# Side-chain preferences of an antibody Fv against a Lewinellaceae DUF3024 protein

The starting design is an antibody Fv that sits against a DUF3024 domain-containing protein from Lewinellaceae, mainly through its VH loops. All structures and effects described here come from computational prediction, not from measurement.

Target: MDNIKEYLDQYVQSIRPPAEIRPNLDINYSIENHSVYINEVRPRDYGNLADYRSYPNVKFTYVKSRNIWKIYWMRADLKWHAYTPAKEVNTIEDAIKVYDADEYGCFKG

Starting design: VH: EVQLVQSGGGLVQPGRSLRLSCTASGFYFLRRKISWVRQAPGKGLEWVGFIRSRYLNYTTEYAASVKGRFTISRDDSKSIAYLQMNSLKTEDTAVYYCTRPKDFSWYWGQGTLVTVSS VL: DVVMTQSPLSLPVTPGEPASISCRSSQSLLNKNNNQALDWYLQKPGQSPQLLIYLASDRYSGVPDRFSGSGSGTDFTLKISRVEAEDVGVYYCMQTVDTTSYTFGPGTKVDIK

Backbone model:
């Protein structure tokens, strides 16, 4: 986990919007319990800066015994579901490529 | 509830221009890409192009059939996407839909008829 | 540019009988994730297209198991084991092999004869 923080810092910094946009849309990541989350940070409604929320777009879960990453997305039932187009990848970099492409609009639209 | 409400359209002569509008609600428009798809009368669906979110610097992609003539833009403060159609040809006659992919499916606007005829 | 074709373009059916629709692409639809990036949609009369099959063979949630997809590379098939009246409409294949374009097939109109 610690060896991926430099990569995640660089990636997330490269995809953050300009500073003037960040009150209405920002991106960060978080790590909990062997999982990496890419989060969209924004008001619930555009321009309402008093009602900020963090929306996890994707979850990558590291499986140590297999040295792989599982990819999950949030469905309308508000539960994490396996991302069928790429359920498992070998590296965090491959997981980020899947997230960045977002072929089916499951992560960011 | 996700909604894409379209406006614009109509009858125009070849060589003229039109701008279609697509007003979005029920989702955070700033973060999402918007696509345009058209369907000529009695024909199948044809992807026209899309504009990516502010997050991806509003980059655009176009079908070869419209590249250089059509321009997709957006106004995130109003939650509106636009399709600017220049140098219209009779083959551009179609119902134009704004769309977005979501969860392996697509949300679609109600469609706007554009007729290009002399 | 990927060219997509479908056959037949019109398919009259009797309820209870099977139906089969072919889709071909001008280039392989195997994407960078080693998936066949070919989806099938149904556009019922007066409705927007709805997803049936993604990645050539994966049935979308809630789609009846009478729908199945198969194929790889450039040749793909959608099968309906027993057509029902609610299955009428236009079936489209669509490629998503990369993130810079989408291409629909011309559509196959399935109708009750």
């Amino acid at each position: 986990m610690d060896n991926i923080k430099e990569y995640l810092d660089q990636y997330v910094q490269s995809i953050r919007p300009p500073a003037e946009i960040r009150p209405n849309l920002d991106i960060n990541y978080s790590i909990e319990n062997h999982s990496v989350y890419i989060n969209e940070v924004r008001p619930r409604d555009y321009g309402n800066l008093a009602d900020y929320r963090s929306y996890p777009n994707v979850k990558f879960t590291y499986v140590k015994s297999r040295n792989i990453w599982k990819i999950y997305w949030m469905r309308a039932d508000l539960k994490w579901h396996a991302y069928t187009p790429a359920k498992e990848v070998n590296t965090i970099e491959d997981a980020i490529k899947v997230y960045d492409a977002d072929e089916y609009g499951c992560f960011k639209g | 509830e996700v909604q894409l409400v379209q406006s614009g359209g109509g009858l125009v002569q070849p060589g003229r221009s039109l701008r279609l509008s697509c007003t979005a609600s029920g989702f955070y428009f700033l973060r999402r890409k918007i696509s345009w798809v058209r369907q000529a009368p009695g024909k199948g669906l044809e992807w026209v192009g899309f504009i990516r979110s502010r997050y991806l610097n509003y980059t655009t992609e176009y079908a070869a059939s419209v590249k250089g003539r059509f321009t997709i833009s957006r106004d995130d403060s109003k939650s509106i996407a636009y399709l600017q159609m220049n140098s219209l040809k009779t083959e551009d006659t179609a119902v134009y839909y704004c769309t977005r992919p979501k969860d392996f499916s697509w949300y679609w606007g109600q469609g706007t008829l554009v007729t290009v005829s002399s | 540019d990927v060219v997509m074709t479908q056959s037949p373009l019109s398919l009259p059916v009797t309820p209870g009988e099977p139906a089969s629709i072919s889709c071909r692409s001008s280039q392989s639809l195997l994407n960078k994730n080693n998936n066949q990036a070919l989806d099938w949609y149904l556009q019922k009369p007066g409705q927007s297209p709805q997803l049936l099959i993604y990645l050539a063979s994966d049935r979308y949630s809630g789609v009846p198991d009478r729908f199945s997809g198969s194929g790889s590379g450039t040749d793909f098939t959608l099968k309906i084991s027993r057509v029902e009246a609610e299955d009428v409409g236009v079936y489209y294949c669509m490629q998503t092999v990369d993130t810079t374009s989408y291409t629909f097939g011309p559509g196959t109109k399935v109708d009750i004869k």

Numbering is sequential along each chain. Binder residues carry the prefix VH or VL, and unprefixed residues belong to the target.

In CDR-H3, VH Phe104 rests against Trp73, Pro85, Tyr104 and Cys106, while VH Asp103 makes backbone hydrogen bonds with Tyr104 and Gly105. CDR-H1 meets Leu25, Tyr99 and Lys108, and CDR-H2 touches Ile15. The VL domain lies against Thr84 and Pro85. Each variant is compared with the baseline, the best design up to that point.

## VH R31K

VH R31K, in CDR-H1, is predicted to diminish binding. VH Arg31 hydrogen-bonds to Tyr99 and lies against Lys108 despite their like charges. The lysine variant cannot be placed reliably on the target. Since lysine keeps the charge, arginine's reach and hydrogen-bonding geometry probably matter here.

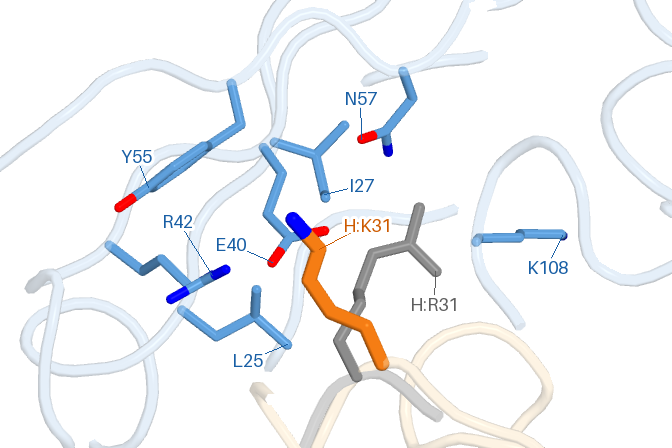
VH R31K laid onto the baseline pose, with the old side chain gray, the new one orange, and target residues including Leu25, Glu40 and Lys108 blue. In every panel, a dashed line is a polar contact in that particular model; the text follows the consensus of the predictions, so the two can differ.

## VH Y28F, R31F and R32I

Together, VH Y28F, R31F and R32I are predicted to diminish binding. In the baseline, VH Tyr28 touches Leu25, VH Arg31 bonds to Tyr99, and VH Arg32 bonds to the Lys108 backbone. The nonpolar replacements cannot make these hydrogen bonds, but the variant's pose is uncertain and no single mutation can be blamed.

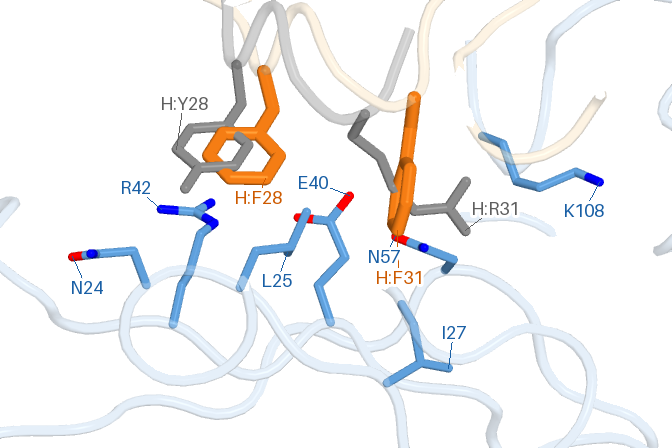
VH R31F and Y28F with Asn24, Leu25, Glu40 and Lys108.

## VH R32Y

With VH R32Y, predicted binding is essentially unchanged, and the baseline stays. The tyrosine gives up arginine's contacts with Lys108 and only grazes Gly109. VH Arg31 trades its Tyr99 hydrogen bond for one to the Phe107 backbone, and Leu25 meets VH Arg54 and VH Tyr55 instead of VH Tyr28. These exchanges may roughly cancel.

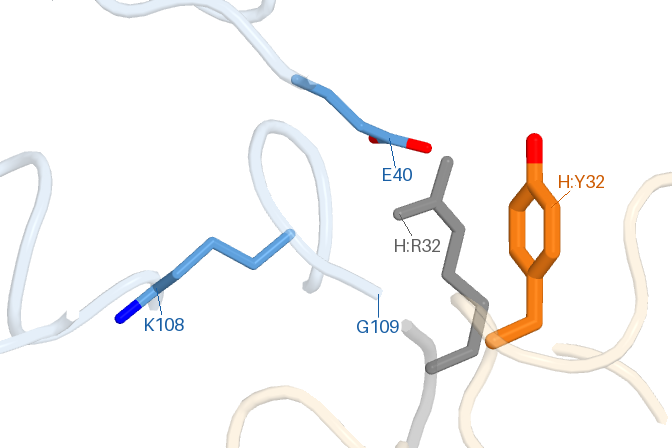
VH R32Y with Glu40, Lys108 and Gly109.

## VL N35E

VL N35E, in CDR-L1, is predicted to diminish binding sharply. VL Asn35 hydrogen-bonds to the Pro85 backbone, whereas the variant has no dependable pose. Glutamate is longer and cannot donate a hydrogen bond to a carbonyl, so it may fit this site poorly.

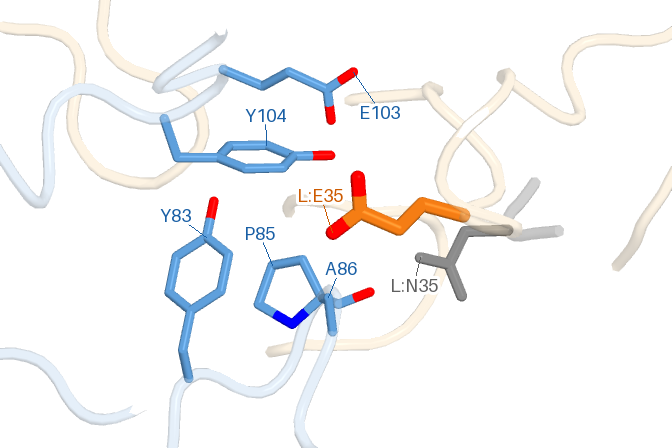
VL N35E laid onto the baseline pose, with Pro85, Ala86, Glu103 and Tyr104.

## VL N33Y

VL N33Y, in CDR-L1, is predicted to boost binding and enters the baseline. The asparagine scarcely reaches Pro85, but the tyrosine lies across Pro85, Ala86, Val98 and Glu103. Its broad ring probably covers a largely nonpolar patch that the short amide leaves exposed.

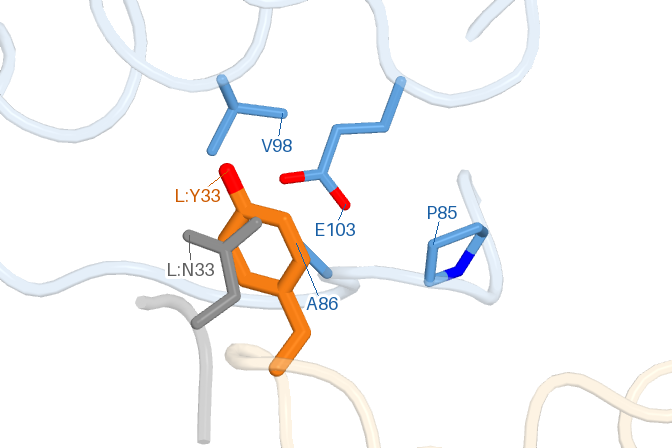
VL N33Y with Pro85, Ala86, Val98 and Glu103.

## VL A37E

Further along CDR-L1, VL A37E is predicted to diminish binding greatly. VL Ala37 makes only glancing contact with Tyr104, and the variant cannot be positioned with confidence. Crowding or repulsion from Glu103 is plausible, though the contacts do not establish either.

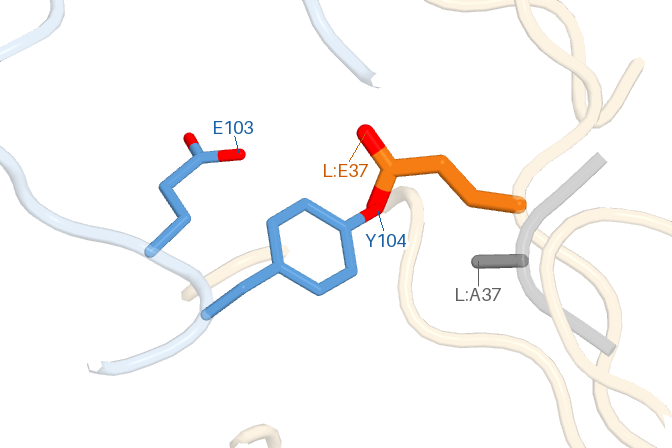
VL A37E with Glu103 and Tyr104.

## VL Y33K

The mutation VL Y33K is predicted to diminish binding severely. It removes the ring that covers Pro85, Ala86, Val98 and Glu103, and no reliable pose results. A flexible, charged chain appears to be a poor substitute, even with an acidic target residue nearby.

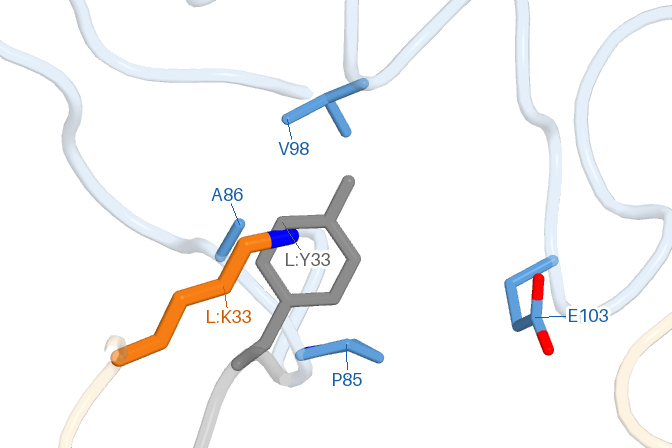
VL Y33K with Pro85, Ala86, Val98 and Glu103.

## VH R32V, VH Y55V and VL N35A

Combining VH R32V, VH Y55V and VL N35A is predicted to boost binding greatly, and all three are carried forward. In the preceding baseline, VH Arg32 only skims Gly105 and Gly109, and its valine replacement is similarly peripheral. In CDR-H2, VH Val55 touches Leu25 and Lys108, where the tyrosine meets Leu25 and Ile27. VL Ala35 stays against Pro85 without asparagine's hydrogen bond, and VH Arg54 gains contact with Pro18. Smaller side chains may let the surfaces settle together, but their separate contributions are unresolved.

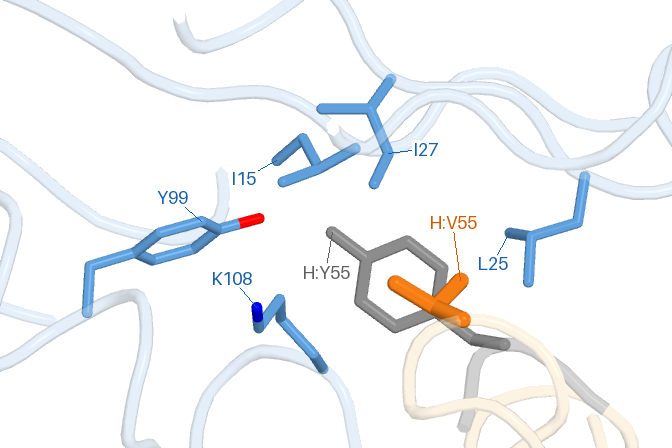
VH Y55V with Ile15, Leu25, Ile27 and Lys108.

## VH F104R

In CDR-H3, VH F104R is predicted to diminish binding strongly. The phenylalanine nestles among Trp73, Tyr83, Pro85, Tyr104 and Cys106, while arginine merely brushes Trp73, Arg75 and Cys106. VH Arg54 also loses Pro18. This aromatic, largely nonpolar site probably offers little to compensate for burying a charge.

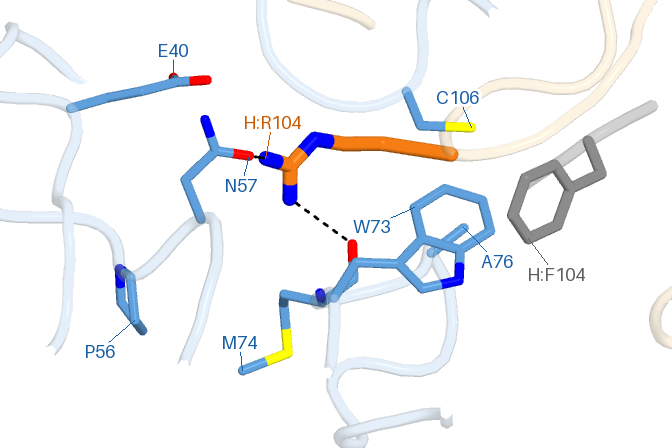
VH F104R with Trp73, Met74 and Cys106, the baseline binder laid onto the variant's pose.

## VL A35F

VL A35F is predicted to diminish binding by a wide margin. Alanine sits against Pro85, whereas phenylalanine contacts Ala86 instead. Together with the glutamate result, this suggests that the position has room only for a compact side chain.

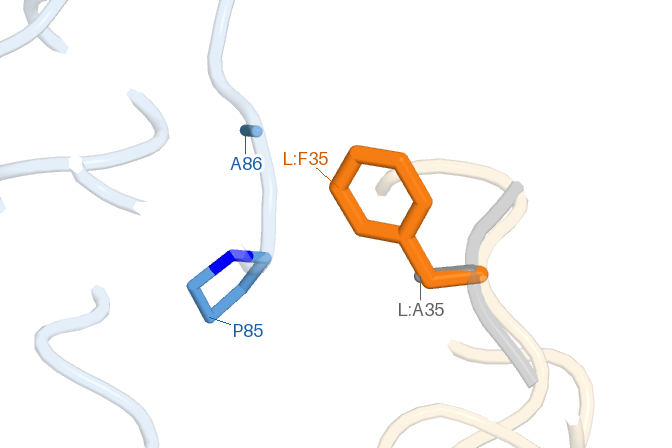
VL A35F with Pro85 and Ala86, the baseline binder laid onto the variant's pose.

## VH L30D, VH L56I and VL Y33K

The set VH L30D, VH L56I and VL Y33K is predicted to diminish binding. VH Leu30 rests on Asn24 and Leu25, but aspartate finds no consistent partner. VH Ile56 meets Asp100 in place of leucine's contact with Lys108, and VL Lys33 keeps Ala86 but loses Val98. Contacts with Pro18, Arg42 and Glu103 lapse elsewhere, although VH Arg54 gains a hydrogen bond to the Ile15 backbone. VL Y33K probably contributes, given its effect alone on an earlier baseline.

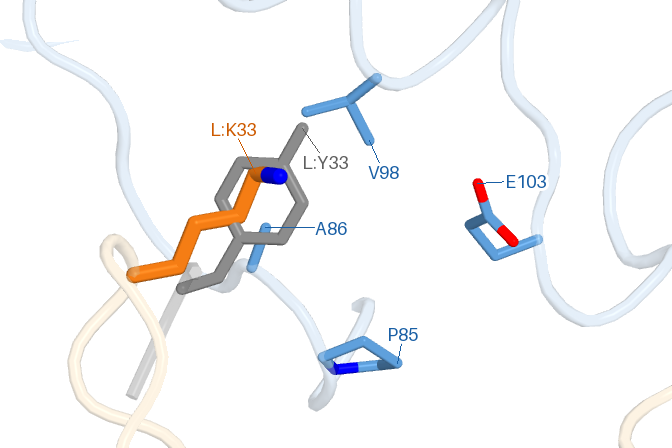
VL Y33K from the combined variant, with Pro85, Ala86, Val98 and Glu103.

## VH V55F

In CDR-H2, VH V55F is predicted to diminish binding. Phenylalanine retains valine's contacts with Leu25 and Lys108 and adds Pro17 and Ile27, while VL Tyr54 gains a hydrogen bond to Arg75. These gains do not explain the outcome, and they show that touching more of the target need not improve a prediction.

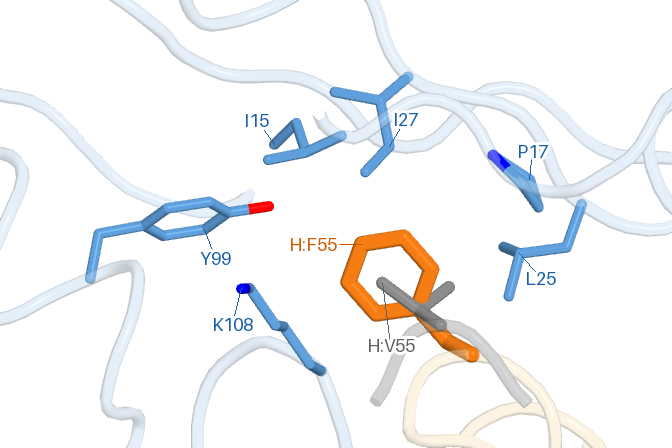
VH V55F with Pro17, Leu25, Ile27 and Lys108.

## VH R52L, VH L56F and VL Y54R

Jointly, VH R52L, VH L56F and VL Y54R are predicted to diminish binding sharply. VH Arg52, in CDR-H2, forms a salt bridge with Asp102 and hydrogen-bonds to the backbones of Asp102 and Gly109, whereas leucine holds no stable contact. The side chain at VH 56 moves from Lys108 to Asp100 and Ala101. In the framework, VL Arg54 meets Tyr104, replacing tyrosine's faint contacts with Arg75 and Thr84. The binder also shifts, and VH Tyr28 loses its Asn24 hydrogen bond and its contacts with Arg42 and Tyr46. The cost cannot be assigned to one mutation.

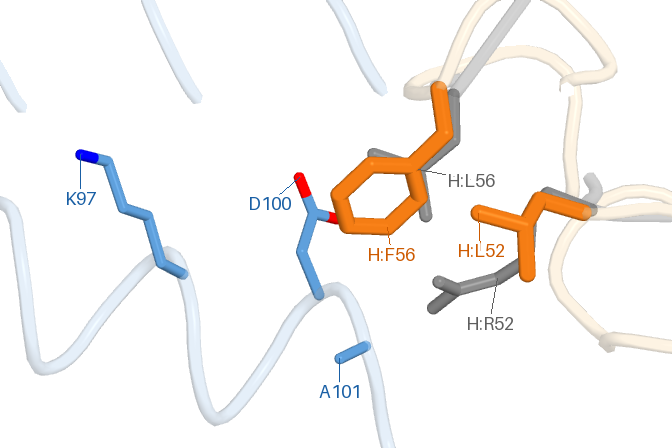
VH L56F and R52L with Lys97, Asp100 and Ala101, the baseline binder laid onto the variant's pose.

## VH Y28F

On its own, VH Y28F is predicted to diminish binding greatly. In this baseline, VH Tyr28 hydrogen-bonds to the Asn24 backbone and lies against Asn24, Arg42, Asp45 and Tyr46. Phenylalanine keeps only Arg42 and Tyr46, although VH Arg31 gains a backbone hydrogen bond with Gly109. The two side chains differ only by a hydroxyl, which probably anchors the ring.

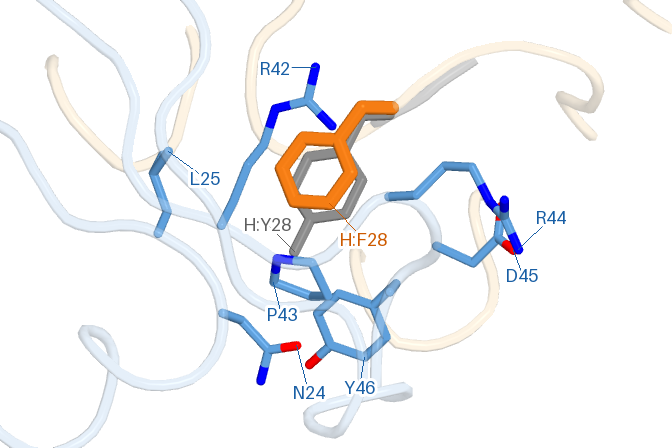
VH Y28F with Asn24, Arg42, Asp45 and Tyr46.

## VH R52Y

VH R52Y is predicted to boost binding and joins the baseline. Tyrosine exchanges arginine's interactions with Asp102 and Gly109 for packing and a hydrogen bond with Glu103. VH Arg54 leaves Pro18 and bonds to the backbones of Ile15 and Arg16, while VH Leu56 gains Ala101. The Asp102 salt bridge thus appears dispensable when other polar contacts replace it.

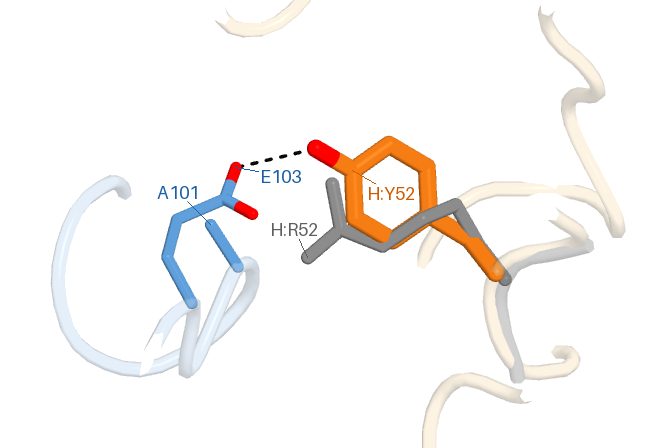
VH R52Y with Ala101 and Glu103, the baseline binder laid onto the variant's pose.

## The design with VH R32V, R52Y and Y55V and VL N33Y and N35A

The best design carries these five mutations, which together are predicted to boost binding greatly over the start. Its interface is modelled with confidence.

Final design: VH: EVQLVQSGGGLVQPGRSLRLSCTASGFYFLRVKISWVRQAPGKGLEWVGFIYSRVLNYTTEYAASVKGRFTISRDDSKSIAYLQMNSLKTEDTAVYYCTRPKDFSWYWGQGTLVTVSS VL: DVVMTQSPLSLPVTPGEPASISCRSSQSLLNKYNAQALDWYLQKPGQSPQLLIYLASDRYSGVPDRFSGSGSGTDFTLKISRVEAEDVGVYYCMQTVDTTSYTFGPGTKVDIK

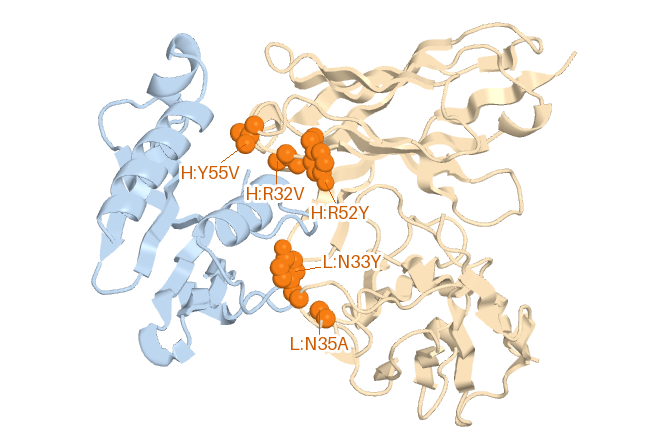
The final complex, with the target pale blue, the binder pale orange, and side chains that differ from the start as orange spheres.

## What the target wants from a binder

The predictions favor an aromatic ring at VH 104 among Trp73, Pro85, Tyr104 and Cys106, supported by CDR-H3 backbone hydrogen bonds. They also favor tyrosine at three sites: VL 33 covers Ala86, Val89 and Val98, VH 28 bonds to the Asn24 backbone, and VH 52 engages Glu103 alongside VH Lys33 and VL Tyr102. Arginine is preferred at VH 31, where in the final model it forms a salt bridge with Glu40 and hydrogen bonds with Asn57 and Tyr99.

Compact residues are favored beside these anchors, with alanine at VL 35 and VL 37 and valine at VH 55, while VH 32 appears tolerant. The predictions argue against positive charge in place of the rings at VH 104 and VL 33, glutamate at VL 35 or VL 37, and phenylalanine at VL 35 or VH 55. They also disfavor seemingly conservative mutations that alter a hydrogen-bonding group, as VH Y28F and VH R31K do.